# Shaping a minibinder against an Archaeoglobus winged helix protein

This site poses a problem of mixed chemistry: its helices expose hydrophobic side chains among lysines, arginines and glutamates, so a binder must cover oily surface while accommodating the charges beside it. The target is an ArnR1-like winged helix-turn-helix domain-containing protein from Archaeoglobus.

Target sequence: MRKSRMEIIFEILKNVEDGIGAKTRLMYASNLDWRNFSRYISFLEEEGFVVCSGDSYKLTEKGKLLLQKMREVAELFSSQAALKI

Starting binder: GFRRFLRRARRGLRRLDGVVEGVKEAGLSDDVQEWVRKVRRKMHRLVRRIVRKVARLYAAGKVRAAERVSRAILAINKRVTELLAEIAQIPLSQ

Predicted starting complex, target first:
Amino acid sequence: MRKSRMEIIFEILKNVEDGIGAKTRLMYASNLDWRNFSRYISFLEEEGFVVCSGDSYKLTEKGKLLLQKMREVAELFSSQAALKI
Amino acid sequence: GFRRFLRRARRGLRRLDGVVEGVKEAGLSDDVQEWVRKVRRKMHRLVRRIVRKVARLYAAGKVRAAERVSRAILAINKRVTELLAEIAQIPLSQ
């Protein structure tokens, strides 16, 4: 029911991948208030998943790797529709 | 047939559970542990549902369909297990 913190992280990384890297735009796209967003984005930067360049966040290679693997997990559960035959 | 599928499905879930326990023992962040447990629960629910489907397919004489669905769920469980293990190896704070 409630999103886990990893799912929130996943949404932030997806938005950055989509080109939404400006801080305020990213906060709104991720449906977070300033306090929660500040905590998540600081964590992501400190852990090396994102970098801030020219007032915009971009994914590092580590961030791309995490996003890719989490996306595949989500897709595997979505693709079980083929098991409904 | 169905008994072999059940043994393989149960073995796959035991492997998944082992990876989840490894995440806990490694002391990864509470966020990672919470999400990994959520994925584990989703996989267990999916496997139980598909076990019932496979049983119905065999009972209806649809052996090829039962085998196709069996292979698919076993492959999904294996890949989810691998992905969780790989995510747990990404460095998160030292």

The 94-residue binder meets the target mainly through helices 2 and 3. All structures and binding effects here are computational predictions, not laboratory measurements. Each candidate mutates the template, the best binder so far, and its mutations carry forward only if it becomes the new template.

## 1. R79→W

Binder R79, in helix 3, forms a salt bridge with target E72 and rests against target L76. Bearing R79→W, the binder is predicted to bind far less strongly. No reliable bound arrangement emerges, perhaps because a bulky, neutral ring cannot replace the charge pair.

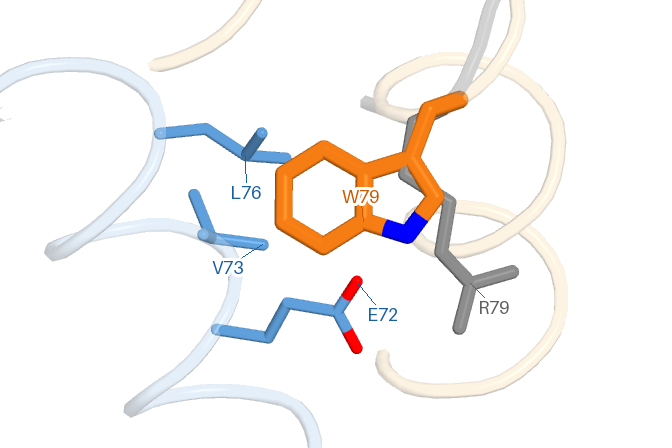
R79→W overlaid on the template's pose near target E72 and L76, with the old side chain gray, the new one orange and target residues blue. These views use one predicted model apiece and draw its polar contacts as dashes; some don't hold up in repeat predictions, and the text doesn't count them.

## 2. A72→M

Binder A72, in helix 3, touches target L83. As a result of A72→M, predicted affinity is essentially unchanged. Methionine finds no lasting partner, so its extra length apparently adds no useful packing.

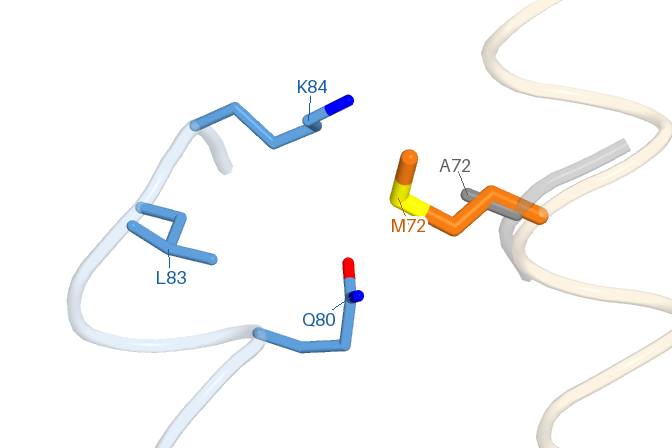
A72→M beside target Q80, L83 and K84.

## 3. I76→R/L92→Y

In helix 3, binder I76 grazes target L76 and L83, while binder L92 contacts target F49. With this pair, modelled binding is tighter, and the candidate becomes the template.

Arginine hydrogen-bonds to the backbone of target L76 and A81 and lies against both, as well as target I85. Tyrosine keeps the contact with target F49. Arginine's reach toward backbone carbonyls may help, but neither mutation is tested alone.

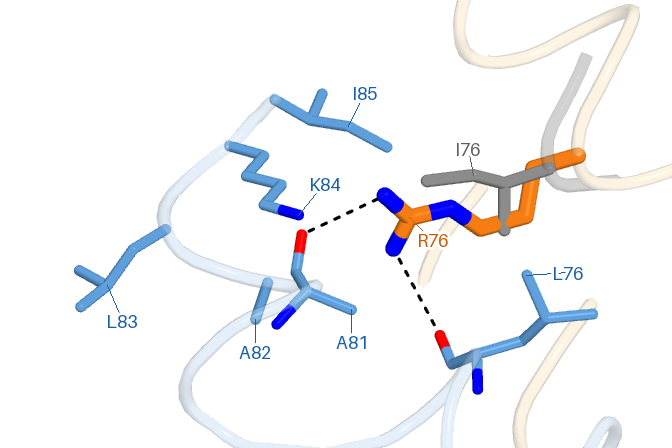
I76→R near target L76, A81 and I85.

## 4. R76→M

Binder R76 holds the backbone of target L76 and A81. Bearing R76→M, the binder is expected to bind with similar strength, so arginine stays. Methionine gives up the hydrogen bonds and nestles against target L76 and F77, suggesting that hydrophobic packing can compensate.

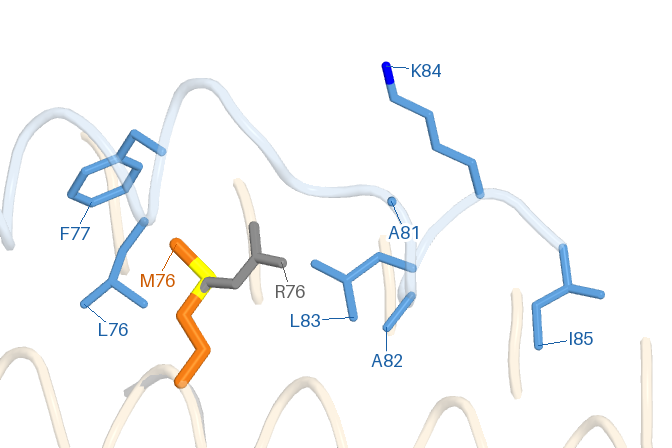
R76→M near target L76, F77 and A81.

## 5. K42→R

Binder K42, in helix 2, lies against target F77. As a result of K42→R, computed affinity barely moves. Arginine touches the same ring, and either long side chain probably covers it adequately.

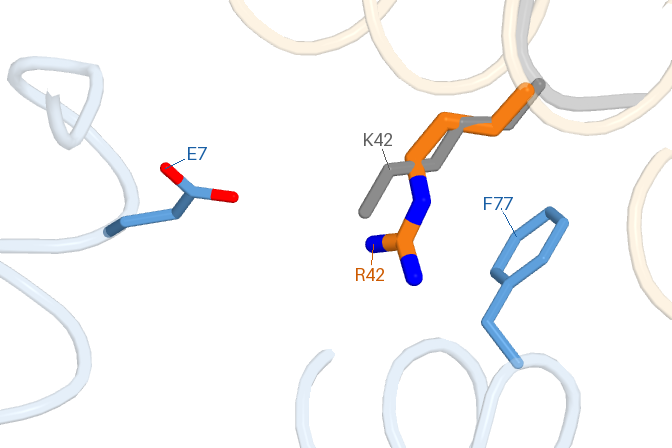
K42→R with target E7 and F77.

## 6. L83→K/I87→T/Y92→M

Along helix 3, binder L83 touches target K69, E72 and V73; binder I87 touches target L66, K69 and M70; and binder Y92 meets target F49. For this combination, predicted binding is looser.

Lysine pairs with target E72 but approaches the like charge of target K69. Threonine retains only target K69, while methionine reaches target M6, F43, F49 and L66. Repulsion and lost hydrophobic cover plausibly outweigh methionine's added contacts.

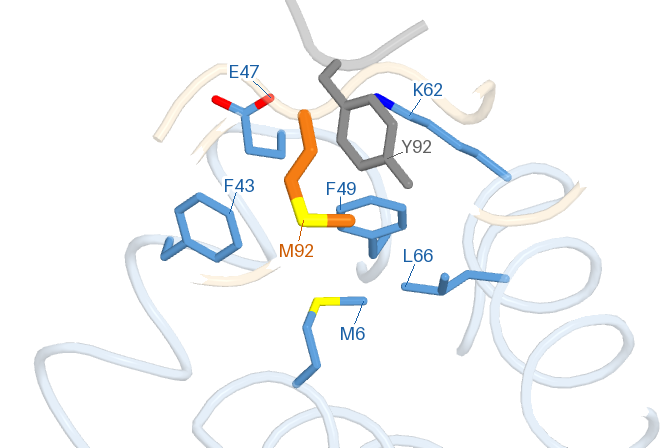
Y92→M among target M6, F43, F49 and L66.

## 7. K42→L/R76→H/Q94→K

Binder K42 covers target F77, binder R76 bonds to the backbone of target L76 and A81, and the binder's terminal Q94 touches target E47. Bearing these mutations, the binder is predicted to bind less strongly.

Leucine keeps target F77, but histidine loses target A81 and lysine has no stable partner. Either loss may contribute, though the effects cannot be separated.

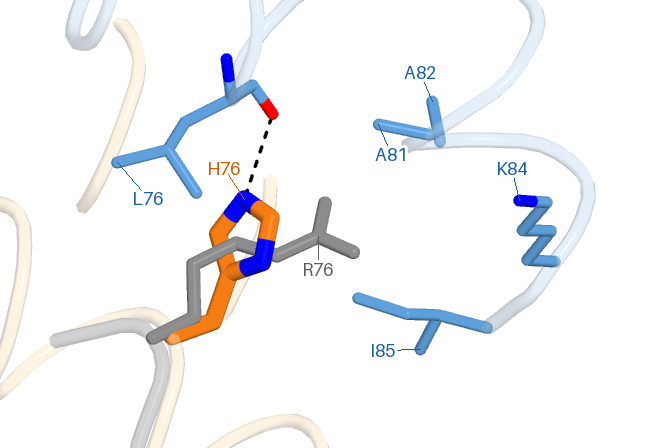
R76→H near target L76, A81 and I85.

## 8. V69→Q

Binder V69, in helix 3, just brushes target I85. As a result of V69→Q, predicted affinity falls. Glutamine skims target L83, while binder I50 and K53 lose interactions with target I85 and binder R76 loses its bond to target A81. The longer, polar side chain may unsettle the target's C-terminal end.

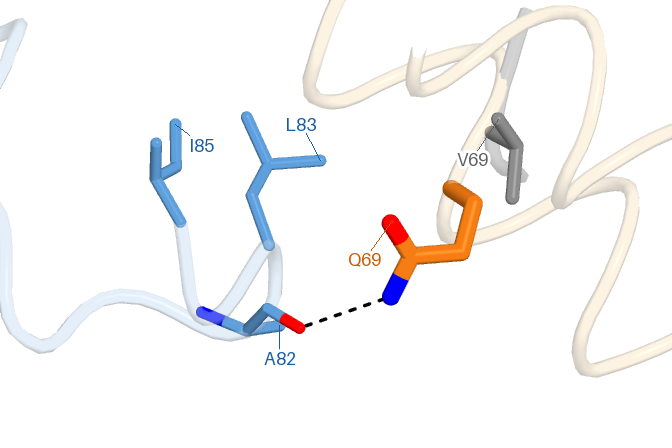
V69→Q beside target A82, L83 and I85.

## 9. L83→Y/Y92→L

Binder L83 sits against target K69, E72 and V73, and binder Y92 against target F49. With these mutations, modelled binding is far looser.

The binder shifts: tyrosine keeps target E72 and V73, leucine meets target F43, and binder R76 loses its bond to target L76. The starting design also has leucine at binder position 92, so crowding by the new tyrosine is the likelier cause.

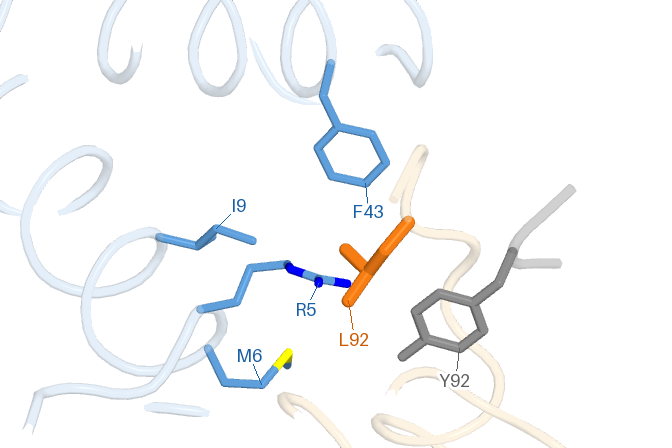
Y92→L near target M6 and F43, with the old binder overlaid on the new pose.

## 10. K38→L/R52→K

In helix 2, binder K38 forms a salt bridge with target E7, while binder R52 has no regular target partner. Bearing both mutations, the binder is expected to bind less strongly. Leucine only grazes target S4, and the new lysine stays out of contact. The missing salt bridge is the probable cost, although it is not isolated.

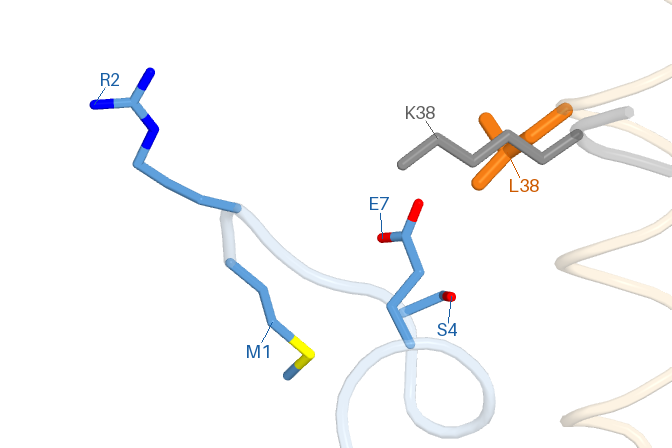
K38→L near target S4 and E7.

## 11. D31→N/I50→M/R76→K

In helix 2, binder D31 pairs with target R5 and touches target M6, and binder I50 contacts target I85. Binder R76 bonds to target L76 and A81. As a result of these mutations, computed affinity stays about level.

Asparagine hydrogen-bonds to target R5, methionine meets target L83, and lysine bonds to the backbone of target L76 and S79. The new interactions seem to balance the old.

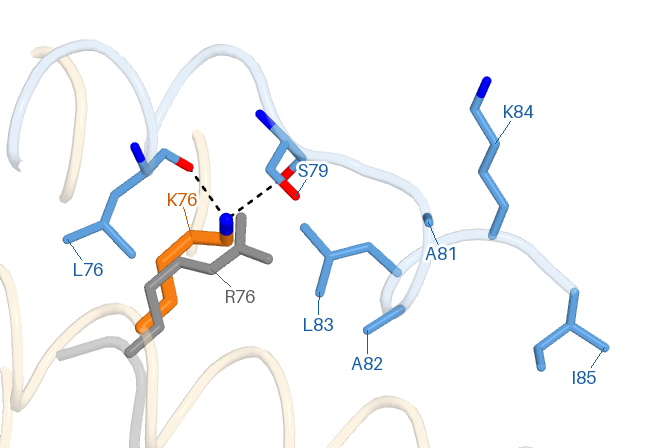
R76→K near target L76, S79 and L83.

## 12. D31→S

Binder D31 has its salt bridge to target R5 and its contact with target M6. For D31→S, predicted binding is much like the template's. Serine hydrogen-bonds to the former and still touches the latter, suggesting that negative charge is dispensable here.

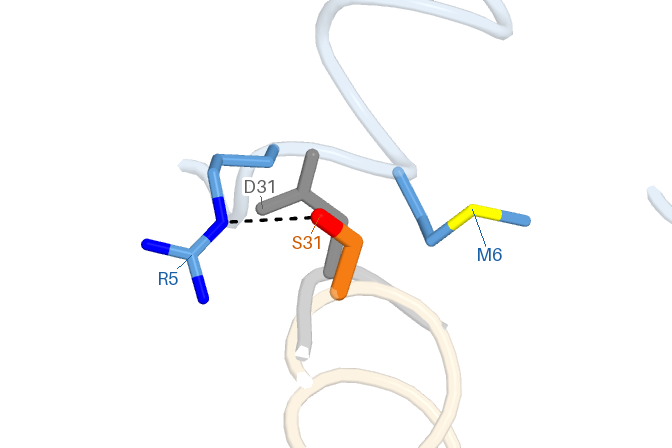
D31→S beside target R5 and M6.

## 13. D31→Y

The same binder aspartate, against target R5 and M6, becomes tyrosine. Bearing D31→Y, the binder is predicted to bind more strongly, and it becomes the template.

The ring retains both neighbours and extends to target I9, Y40 and F43, while binder D30 and E34 gain hydrogen bonds with target R5. Covering this hydrophobic patch, which the smaller residues miss, probably more than repays the lost salt bridge.

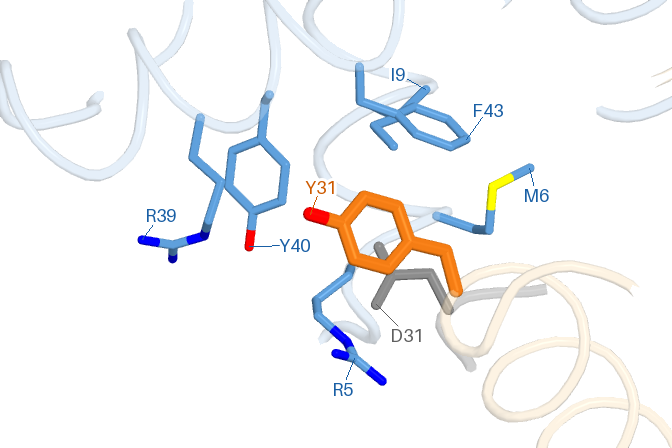
D31→Y among target R5, M6, I9, Y40 and F43.

## 14. V39→Y/V80→A/I87→L

Binder V39, in helix 2, contacts target V73 and F77. In helix 3, binder V80 contacts target L76 and F77, and binder I87 contacts target K69 and M70. As a result of these mutations, predicted affinity drops sharply.

Tyrosine keeps valine's partners, but alanine scarcely reaches target L76 and leucine loses target M70. Binder Y31 and V32 also leave target M6. Together, the altered shapes probably spoil the central hydrophobic fit.

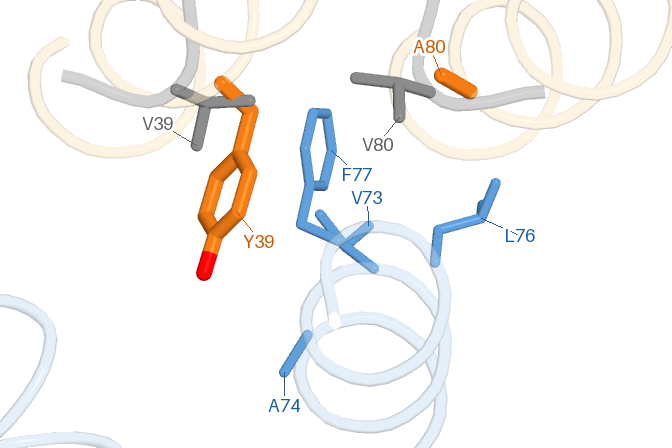
V39→Y/V80→A near target V73, L76 and F77.

## 15. I90→E

Binder I90, late in helix 3, nestles against target F49, K62 and L66. With I90→E, modelled binding is far looser. Glutamate leaves those partners for a salt bridge with target K69, and binder R76 loses target A81 and I85. The charge pair appears a poor exchange for hydrophobic burial.

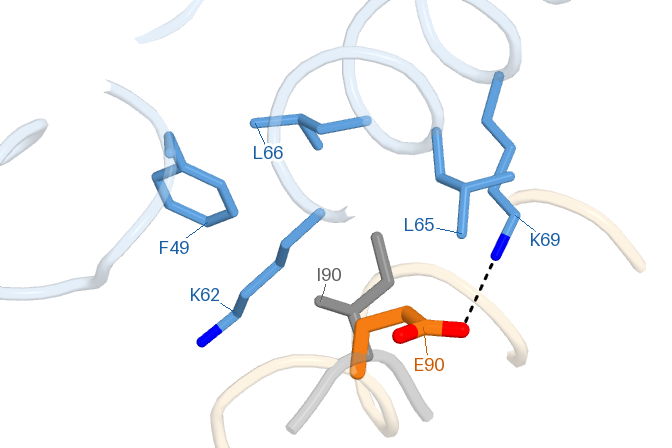
I90→E with target F49, K62, L66 and K69.

## 16. L83→M

Binder L83 now touches target E72 and V73. Bearing L83→M, the binder is expected to bind far less strongly. Methionine keeps both and adds target K69, while binder V39 loses target V73. Leucine's branched shape may matter, but the contacts do not explain so large a drop.

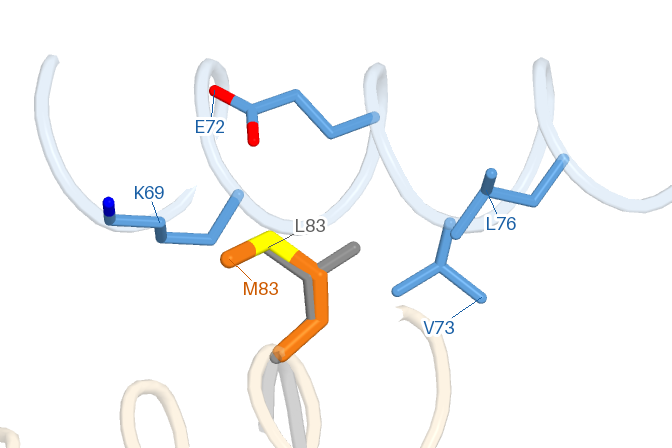
L83→M beside target K69, E72 and V73.

## 17. A9→V/H44→R/P91→F

Binder A9 (helix 1) and H44 (helix 2) make no persistent target contact, while the backbone of binder P91 (helix 3) hydrogen-bonds to target K62. As a result of these mutations, predicted affinity rises, and all three carry forward.

Phenylalanine gives up that bond and settles among target M6, F43, E47, F49 and L66, as binder Y92 leaves target E47 and F49. Valine and arginine remain out of contact. The ring's burial likely drives the gain, though no candidate isolates it.

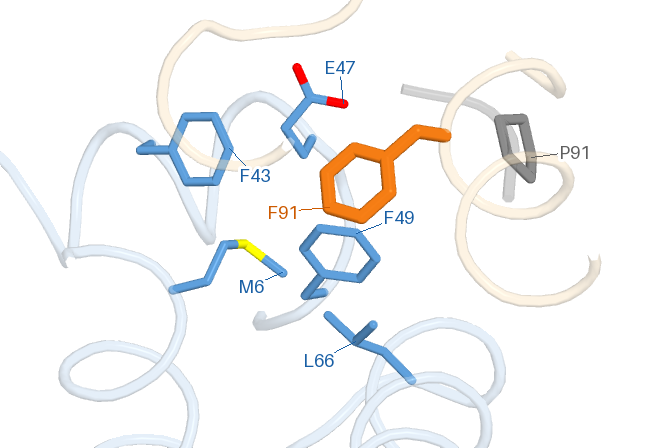
P91→F among target M6, F43, F49 and L66, with the old binder overlaid on the new pose.

## The resulting design and what the target wants

The best design is candidate 17, carrying A9→V/D31→Y/H44→R/I76→R/P91→F/L92→Y. Its interface is modelled with confidence, and it is predicted to bind far more strongly than the starting binder.

Final binder: GFRRFLRRVRRGLRRLDGVVEGVKEAGLSDYVQEWVRKVRRKMRRLVRRIVRKVARLYAAGKVRAAERVSRAILARNKRVTELLAEIAQIFYSQ

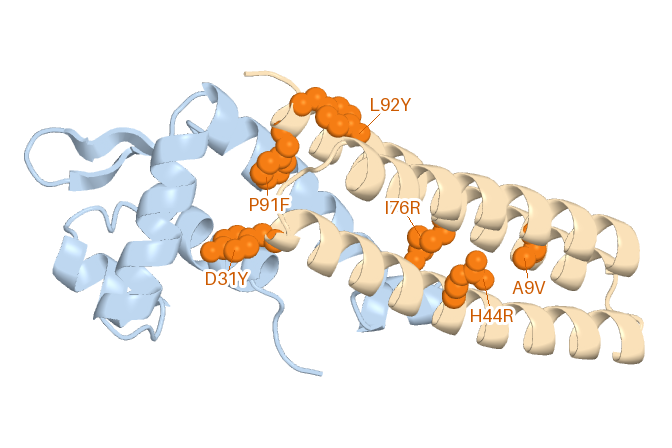
The final complex, with the target pale blue, the binder pale orange and side chains that differ from the start as orange spheres.

The predictions favor aromatic rings at binder positions 31 and, less certainly, 91, both reaching the patch around target M6 and F43. They also favor preserving the hydrophobic face of binder W35, V39, V80, L83, I87 and I90. Evidence is clearest for the leucine at 83 and isoleucine at 90, while the tryptophan is never varied.

Around that face, they favor binder R79 paired with target E72, and probably binder K38 with target E7. Binder position 76 accepts long, flexible side chains, position 42 takes lysine or arginine, and position 69 prefers valine to glutamine. The predictions argue against charging the hydrophobic face, reshaping its central residues, or exchanging those two salt bridges for hydrophobic side chains.